User: An arginine sits on a helix of this bacterial tRNA (cytidine(34)-2'-O)-methyltransferase, and several side chains of a 93-residue minibinder gather around it.

The target is: MRLALYQPDIPQNLGAAIRLTGALEVALDIIEPCGFPLNDKAIRRSAMDYGDCAIVSHHAGWSDFLASVRLNPAARLVLFTTRSAAPYCDFAFEPEDVLLMGRESAGVPDEVHAAADHRLFIPISARARSINVITAAAMGLGEALRQTSGFPRRVL

The starting binder is: GVTASEVARIIQRHLRSKGYDADAKVEIDRNPKTGKLVVFYIIEIRNVDVAENAKKIMRDLEDLLGYPFKPMVAGSKLYVFEEDPKVEVTESR

Predicted complex (target, then binder):
């Protein structure tokens, strides 16, 4: 199970995603551009800013990320979107699924939408505008990990 | 004691013995928020997709070194780091 963020445009959401995936022991993929340079010094600076990390991967662009996902034939790209999507609660997740979140303000381009293997939405009240993208990610990860028995094991 | 440079060489030899085309180097930084030293092992791996293999590589390195550390991936590079390191650090310029 992995979480991927398409060109995250709100810094607070990136920080929240890092904390969420770190706590759940889930890898995080960040699909550039989001203004994050990929040189060694910038990467090291970023690493020192984030506390409890899971594996965080920065991809130079969409094609680099997609190529990485397609190297694993068990991986399915599962986009959370309101366009041409099914309720996430009816979906059967698999352990190697890659949950993809769009930009908070702009979602994903048509080419990203078309490349997804599955498209899911989170049912919310018809009167609600939306929910925060990382809140949606947490709901999706929670259900996916529940179905696949993928939550971290705590020894008491 | 063991230096950060010696650990980098251990990592490099170990990964090469597992079939990775790997080069490892050390960078030492100071965290501006905490004031603590941070040792980075920067590992370039050229014959696999690093993001796809990072979990497997990280598990292997944790077994080798006997403690967990924080990873980050960018392109063909795996950044493995420890704040307030237990290894001997040589000052760099």

How do they meet?

Reply: That is target Arg44. The binder's sheet covers its helix, from Asp40 to Asp49, while the binder's third strand pairs with the target strand carrying Val56. All structures and binding effects here are computed rather than measured, and may be mistaken.

User: Taking the start as the incumbent, the best design so far, does D29N make it a weaker binder in the predictions?

Reply: Yes, it is predicted to be weaker. Asp29, on the binder's first strand, rests against target Arg44 and Met48 and forms a salt bridge with the arginine. Asparagine removes the charge, but the variant cannot be placed reliably, so the cause is uncertain.

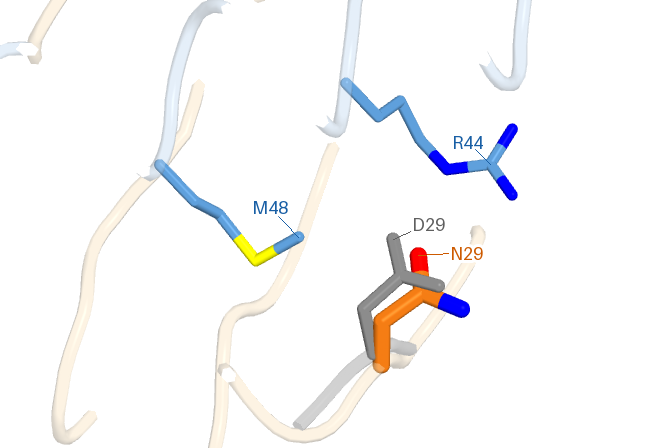
D29N laid onto the earlier pose, with the old side chain gray, the new one orange, and target Arg44 and Met48 blue. Throughout, dashed lines are the polar contacts of just the one model drawn; a bond that most other predictions lack is treated as absent in the text.

User: Does V73F weaken predicted binding?

Reply: Yes, the predicted loss is large. Binder Val73, on the third strand, makes backbone hydrogen bonds with target Val56 and His58 and touches Ser57. No dependable pose emerges with phenylalanine, whose ring may crowd the paired strands.

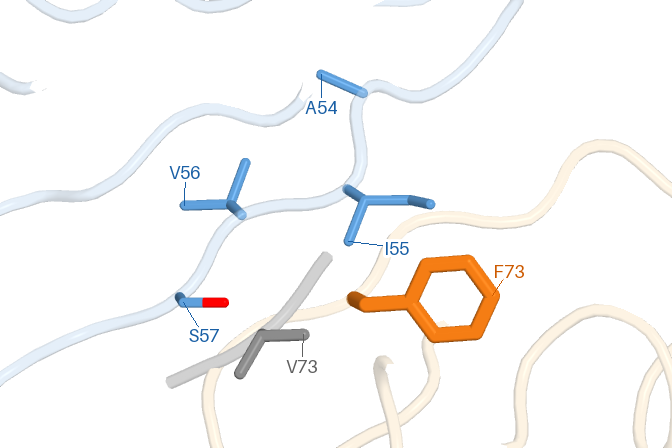
V73F beside target Ala54, Ile55, Val56 and Ser57.

User: Is K25N+F40E expected to increase affinity?

Reply: No; a large decrease is expected. Binder Lys25, on the first strand, forms a salt bridge with target Asp40, and Phe40, on the second, covers target Arg44, Ala47 and Met48. The variant's placement is uncertain. A charge probably suits that largely nonpolar patch poorly, though this round cannot separate the replacements.

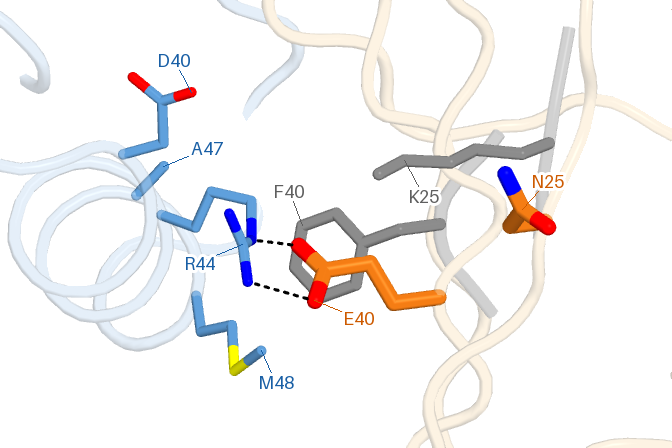
K25N+F40E near target Asp40, Arg44, Ala47 and Met48.

User: Could F40I cost the binder some of its modelled grip?

Reply: Yes, the modelled grip loosens greatly. Isoleucine keeps the position hydrophobic, yet gives no trustworthy pose. Perhaps a short, branched side chain cannot span target Arg44, Ala47 and Met48 as the flat ring does.

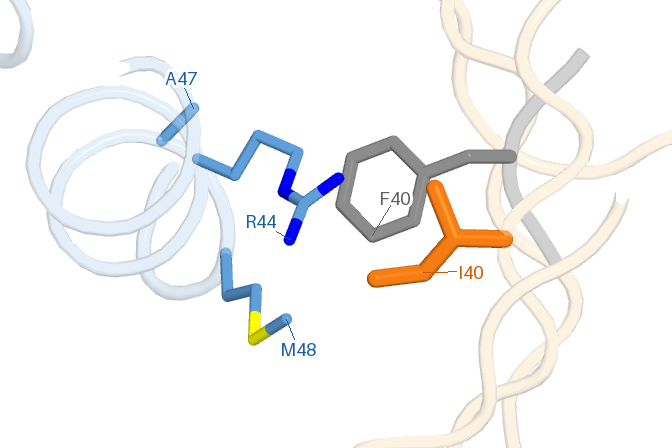
F40I facing target Arg44, Ala47 and Met48.

User: Is F40W predicted to make this a weaker binder?

Reply: Yes, far weaker by prediction. Tryptophan offers the same helix patch a larger aromatic surface, but the complex becomes uncertain. Together with isoleucine, this suggests that phenylalanine's particular size and shape matter.

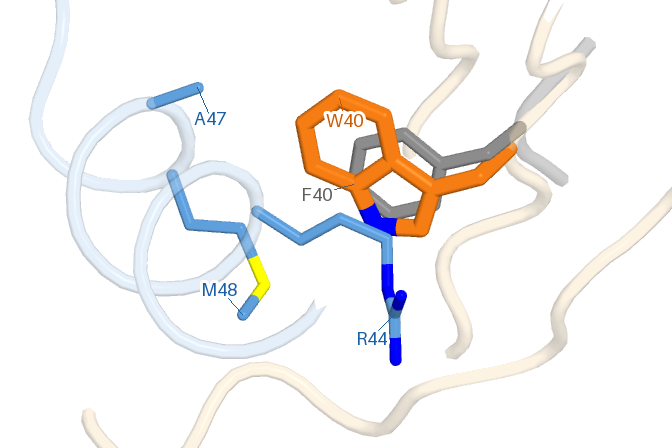
F40W facing target Arg44, Ala47 and Met48.

User: Does K25Y+F40E weaken computed binding?

Reply: Yes, computed binding falls sharply. The binder again gives up the lysine that pairs with target Asp40 and the ring over the helix, and no new contacts can be trusted. Glutamate is a plausible culprit, given the other results at position 40, but tyrosine's share is unknown.

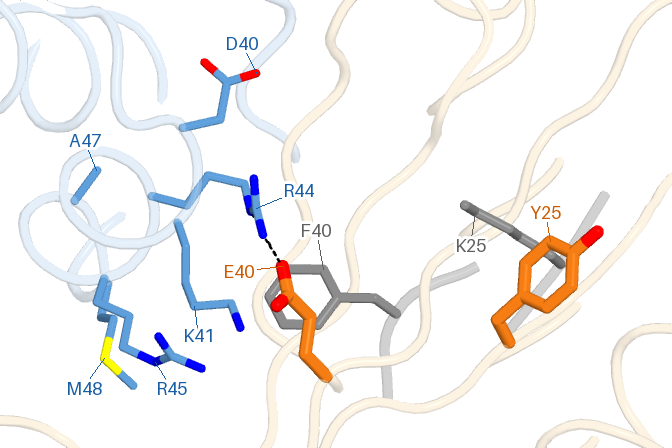
K25Y+F40E near target Asp40, Lys41, Arg44, Arg45, Ala47 and Met48.

User: Is V73M expected to raise affinity?

Reply: No; a decrease is expected. With methionine there is no firm pose to show whether the pairing with target Val56 and His58 survives. Valine branches close to the backbone and favors strands, which may be why it outperforms both methionine and phenylalanine.

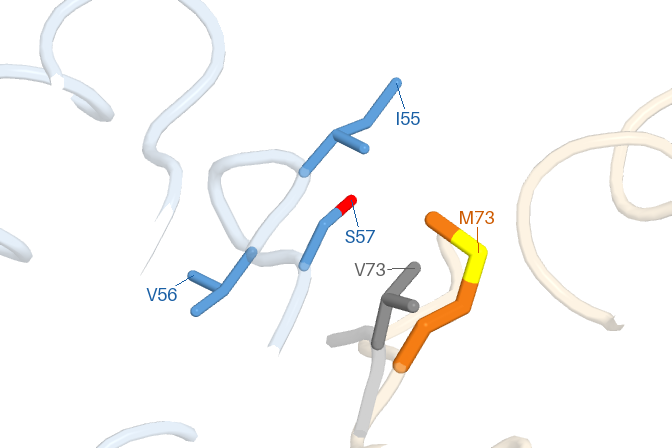
V73M beside target Ile55, Val56 and Ser57.

User: Could A54V cost the binder some predicted grip?

Reply: No, the predicted grip tightens, and this becomes the incumbent. Binder Ala54, on the second helix, touches target Ile55, and valine keeps that contact with more nonpolar surface. Binder Lys55 leaves Ile55, while binder Lys70 reaches target Ala54 and binder Pro71 gains a backbone hydrogen bond with target Val56. The added bulk may seat the third strand better.

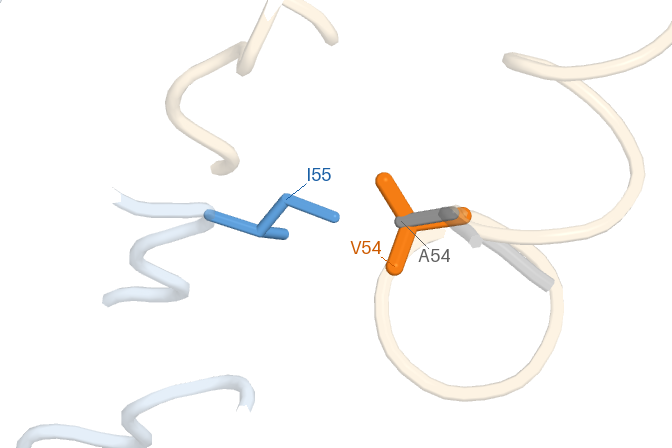
A54V against target Ile55.

User: With that carried forward, does P71W+F81Y make a weaker binder in the predictions?

Reply: No, a stronger one is predicted, and both replacements join the incumbent. On the third strand, Trp71 keeps proline's contact with target Ile55 and adds Cys53. It trades the backbone bond to target Val56 for one to Cys53, plus a backbone hydrogen bond to Asp52. On the fourth strand, Phe81 touches target Ala47, Gly51 and Asp52; Tyr81 stays on Ala47 and hydrogen bonds to its backbone.

Binder Met72 also gains target Gly51 and Ala54, and binder Val73 pairs with that alanine's backbone, while binder Asp49 loses target Ser68 and Leu71. Longer strand pairing may explain the gain, but neither replacement can be credited alone.

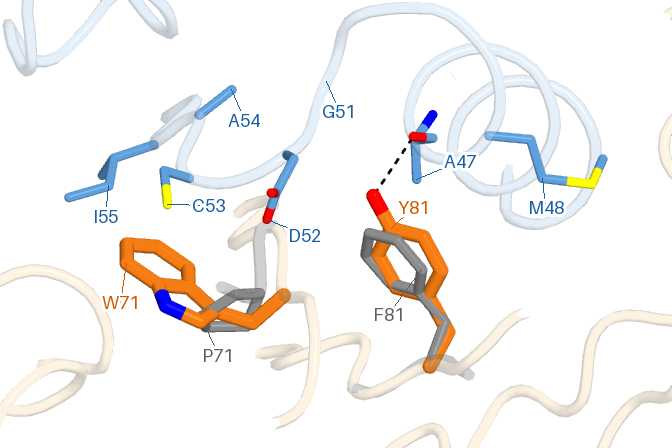
P71W+F81Y, with the old binder laid onto the new pose, near target Ala47, Asp52, Cys53 and Ile55.

User: Does I42D+W71H weaken modelled binding?

Reply: Yes, modelled binding weakens greatly. Binder Ile42, on the second strand, only grazes target Arg44. Aspartate forms a salt bridge there but lies near the like charge of target Asp40, and binder Asp29 switches from Arg44 to Arg45. His71 still touches target Cys53 but loses Ile55 and tryptophan's hydrogen bonds. Target Gly51 loses binder Met72 and gains a bond from Tyr81. Repulsion and reduced strand contact could both contribute.

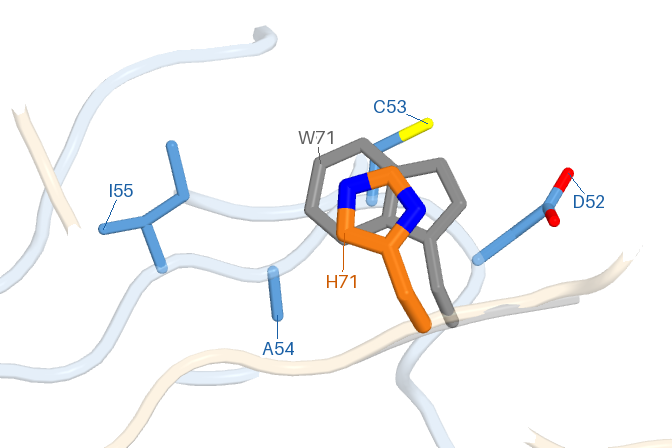
W71H beside target Asp52, Cys53, Ala54 and Ile55.

User: Is P32Y+M72Y expected to increase affinity?

Reply: No; a steep decrease is expected. Binder Pro32, in a loop, leans on target Arg45, while Met72, on the third strand, nestles among target Ile18, Ile43, Ser46, Ala47, Gly51 and Ala54. The variant has no reliable placement. A rigid ring may not fit where flexible methionine does, though losing proline could also unsettle the loop.

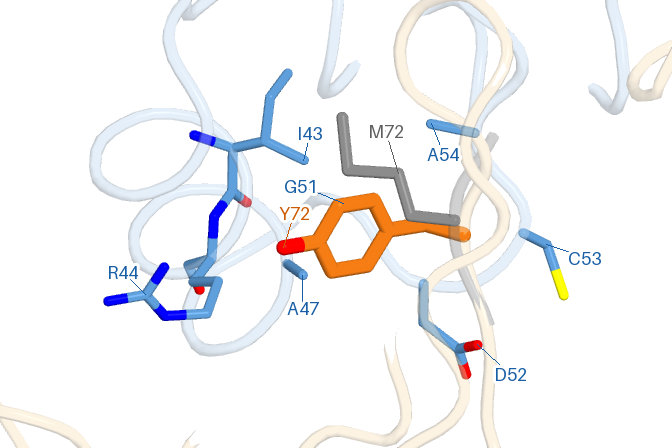
M72Y laid onto the earlier pose, near target Ile43, Ala47, Gly51 and Ala54.

User: Could A74S loosen the computed grip?

Reply: No, the computed grip tightens, giving a new incumbent. Binder Ala74, on the third strand, rests on target Ile43. Serine keeps that contact and adds a hydrogen bond to target His58, so its hydroxyl seems to supply a polar partner with little extra bulk.

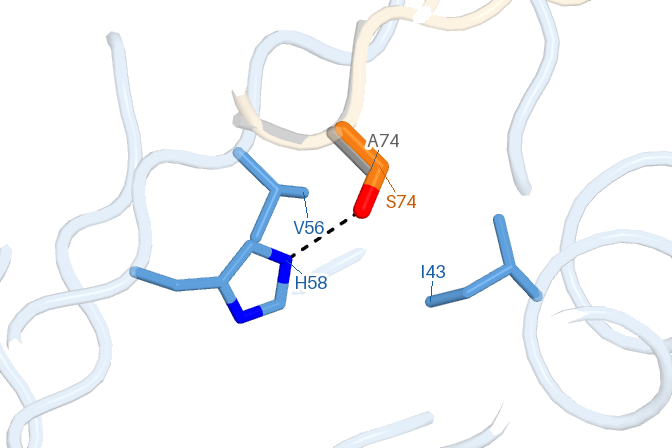
A74S near target Ile43, Val56 and His58.

User: Is W71F predicted to make that incumbent a weaker binder?

Reply: Yes, it is predicted to be weaker. Phenylalanine retains the hydrogen bonds to target Asp52 and Cys53 and still lies against the cysteine, but loses Ile55. Histidine loses it too, suggesting that tryptophan's reach is useful.

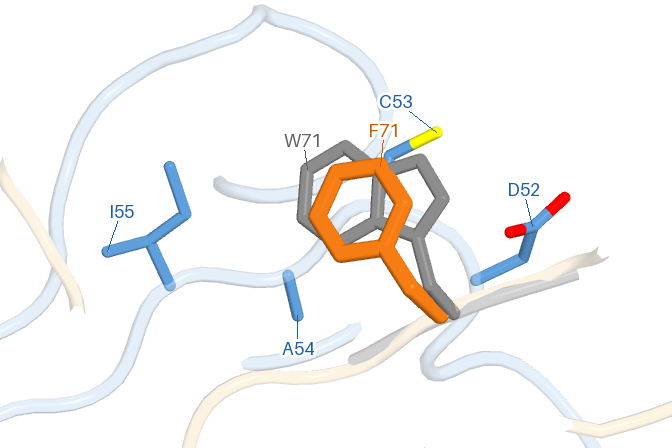
W71F beside target Asp52, Cys53, Ala54 and Ile55.

User: Does D29S weaken predicted binding?

Reply: No, predicted binding looks about the same, and the incumbent stays. Serine still touches target Met48 and exchanges the salt bridge and packing with Arg44 for a hydrogen bond. The charge therefore seems dispensable here. The contacts do not explain why asparagine fares worse in the starting design.

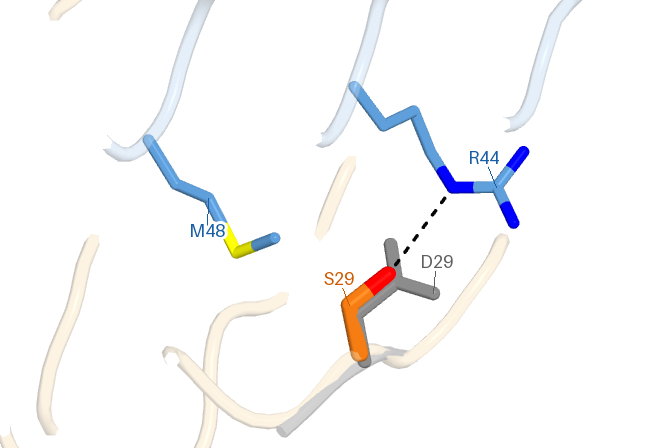
D29S near target Arg44 and Met48.

User: Is M72R+V73S expected to raise affinity?

Reply: No; a large drop is expected. Binder Met72 sits among nonpolar target residues including Ile18 and Ile43, while Val73 pairs with target Ala54 and Val56 and touches Ile55. The variant yields no convincing pose. Arginine may bury a charge and serine may support the strand less well, but this round tests them only together.

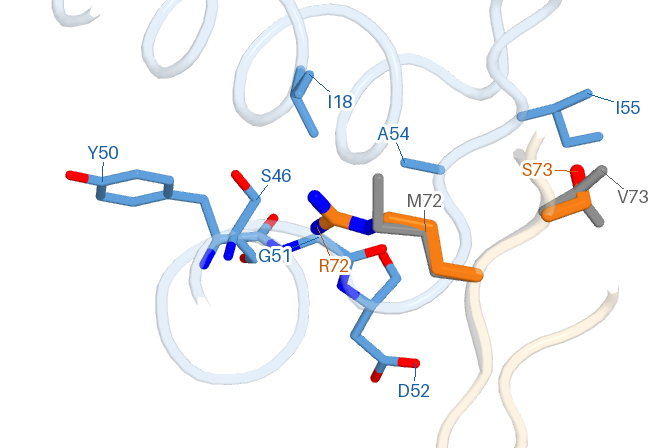
M72R+V73S laid onto the earlier pose, near target Ile18, Ser46, Gly51, Ala54 and Ile55.

User: Which design comes out best overall?

Reply: The one carrying A54V+P71W+A74S+F81Y. It is predicted to bind far better than the start, with a confidently modelled interface.

Its sequence is: GVTASEVARIIQRHLRSKGYDADAKVEIDRNPKTGKLVVFYIIEIRNVDVAENVKKIMRDLEDLLGYPFKWMVSGSKLYVYEEDPKVEVTESR

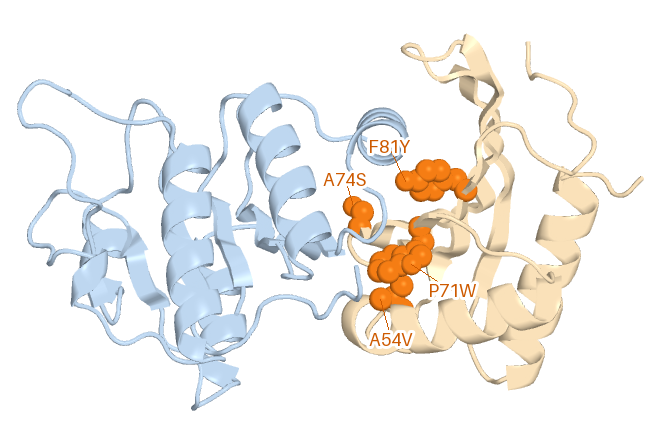
The whole final complex, with the target pale blue, the binder pale orange, and side chains that differ from the start as orange spheres.

User: What does this target want from a binder?

Reply: The predictions favor a strand that pairs with the target backbone from Cys53 to Val56. Along it, they prefer a broad tryptophan at binder position 71 reaching target Ile55, flexible nonpolar methionine at 72, compact valine at 73, and serine at 74 bonding to target His58. Valine is also favored at binder position 54, although it shows no direct target contact in the final complex.

Over the target helix, they favor binder Phe40 against Arg44, Ala47 and Met48, with aspartate or serine at position 29. The best design also holds target Asp40 through Lys77 and Tyr79, and bonds to the target backbone through Tyr81, whose separate value is untested.

The predictions argue against resizing binder Phe40, enlarging Val73, shrinking Trp71 or placing asparagine at 29. Less directly, since the evidence comes from paired replacements, they discourage a charge at 40, 42 or 72 and a bulky ring at 72.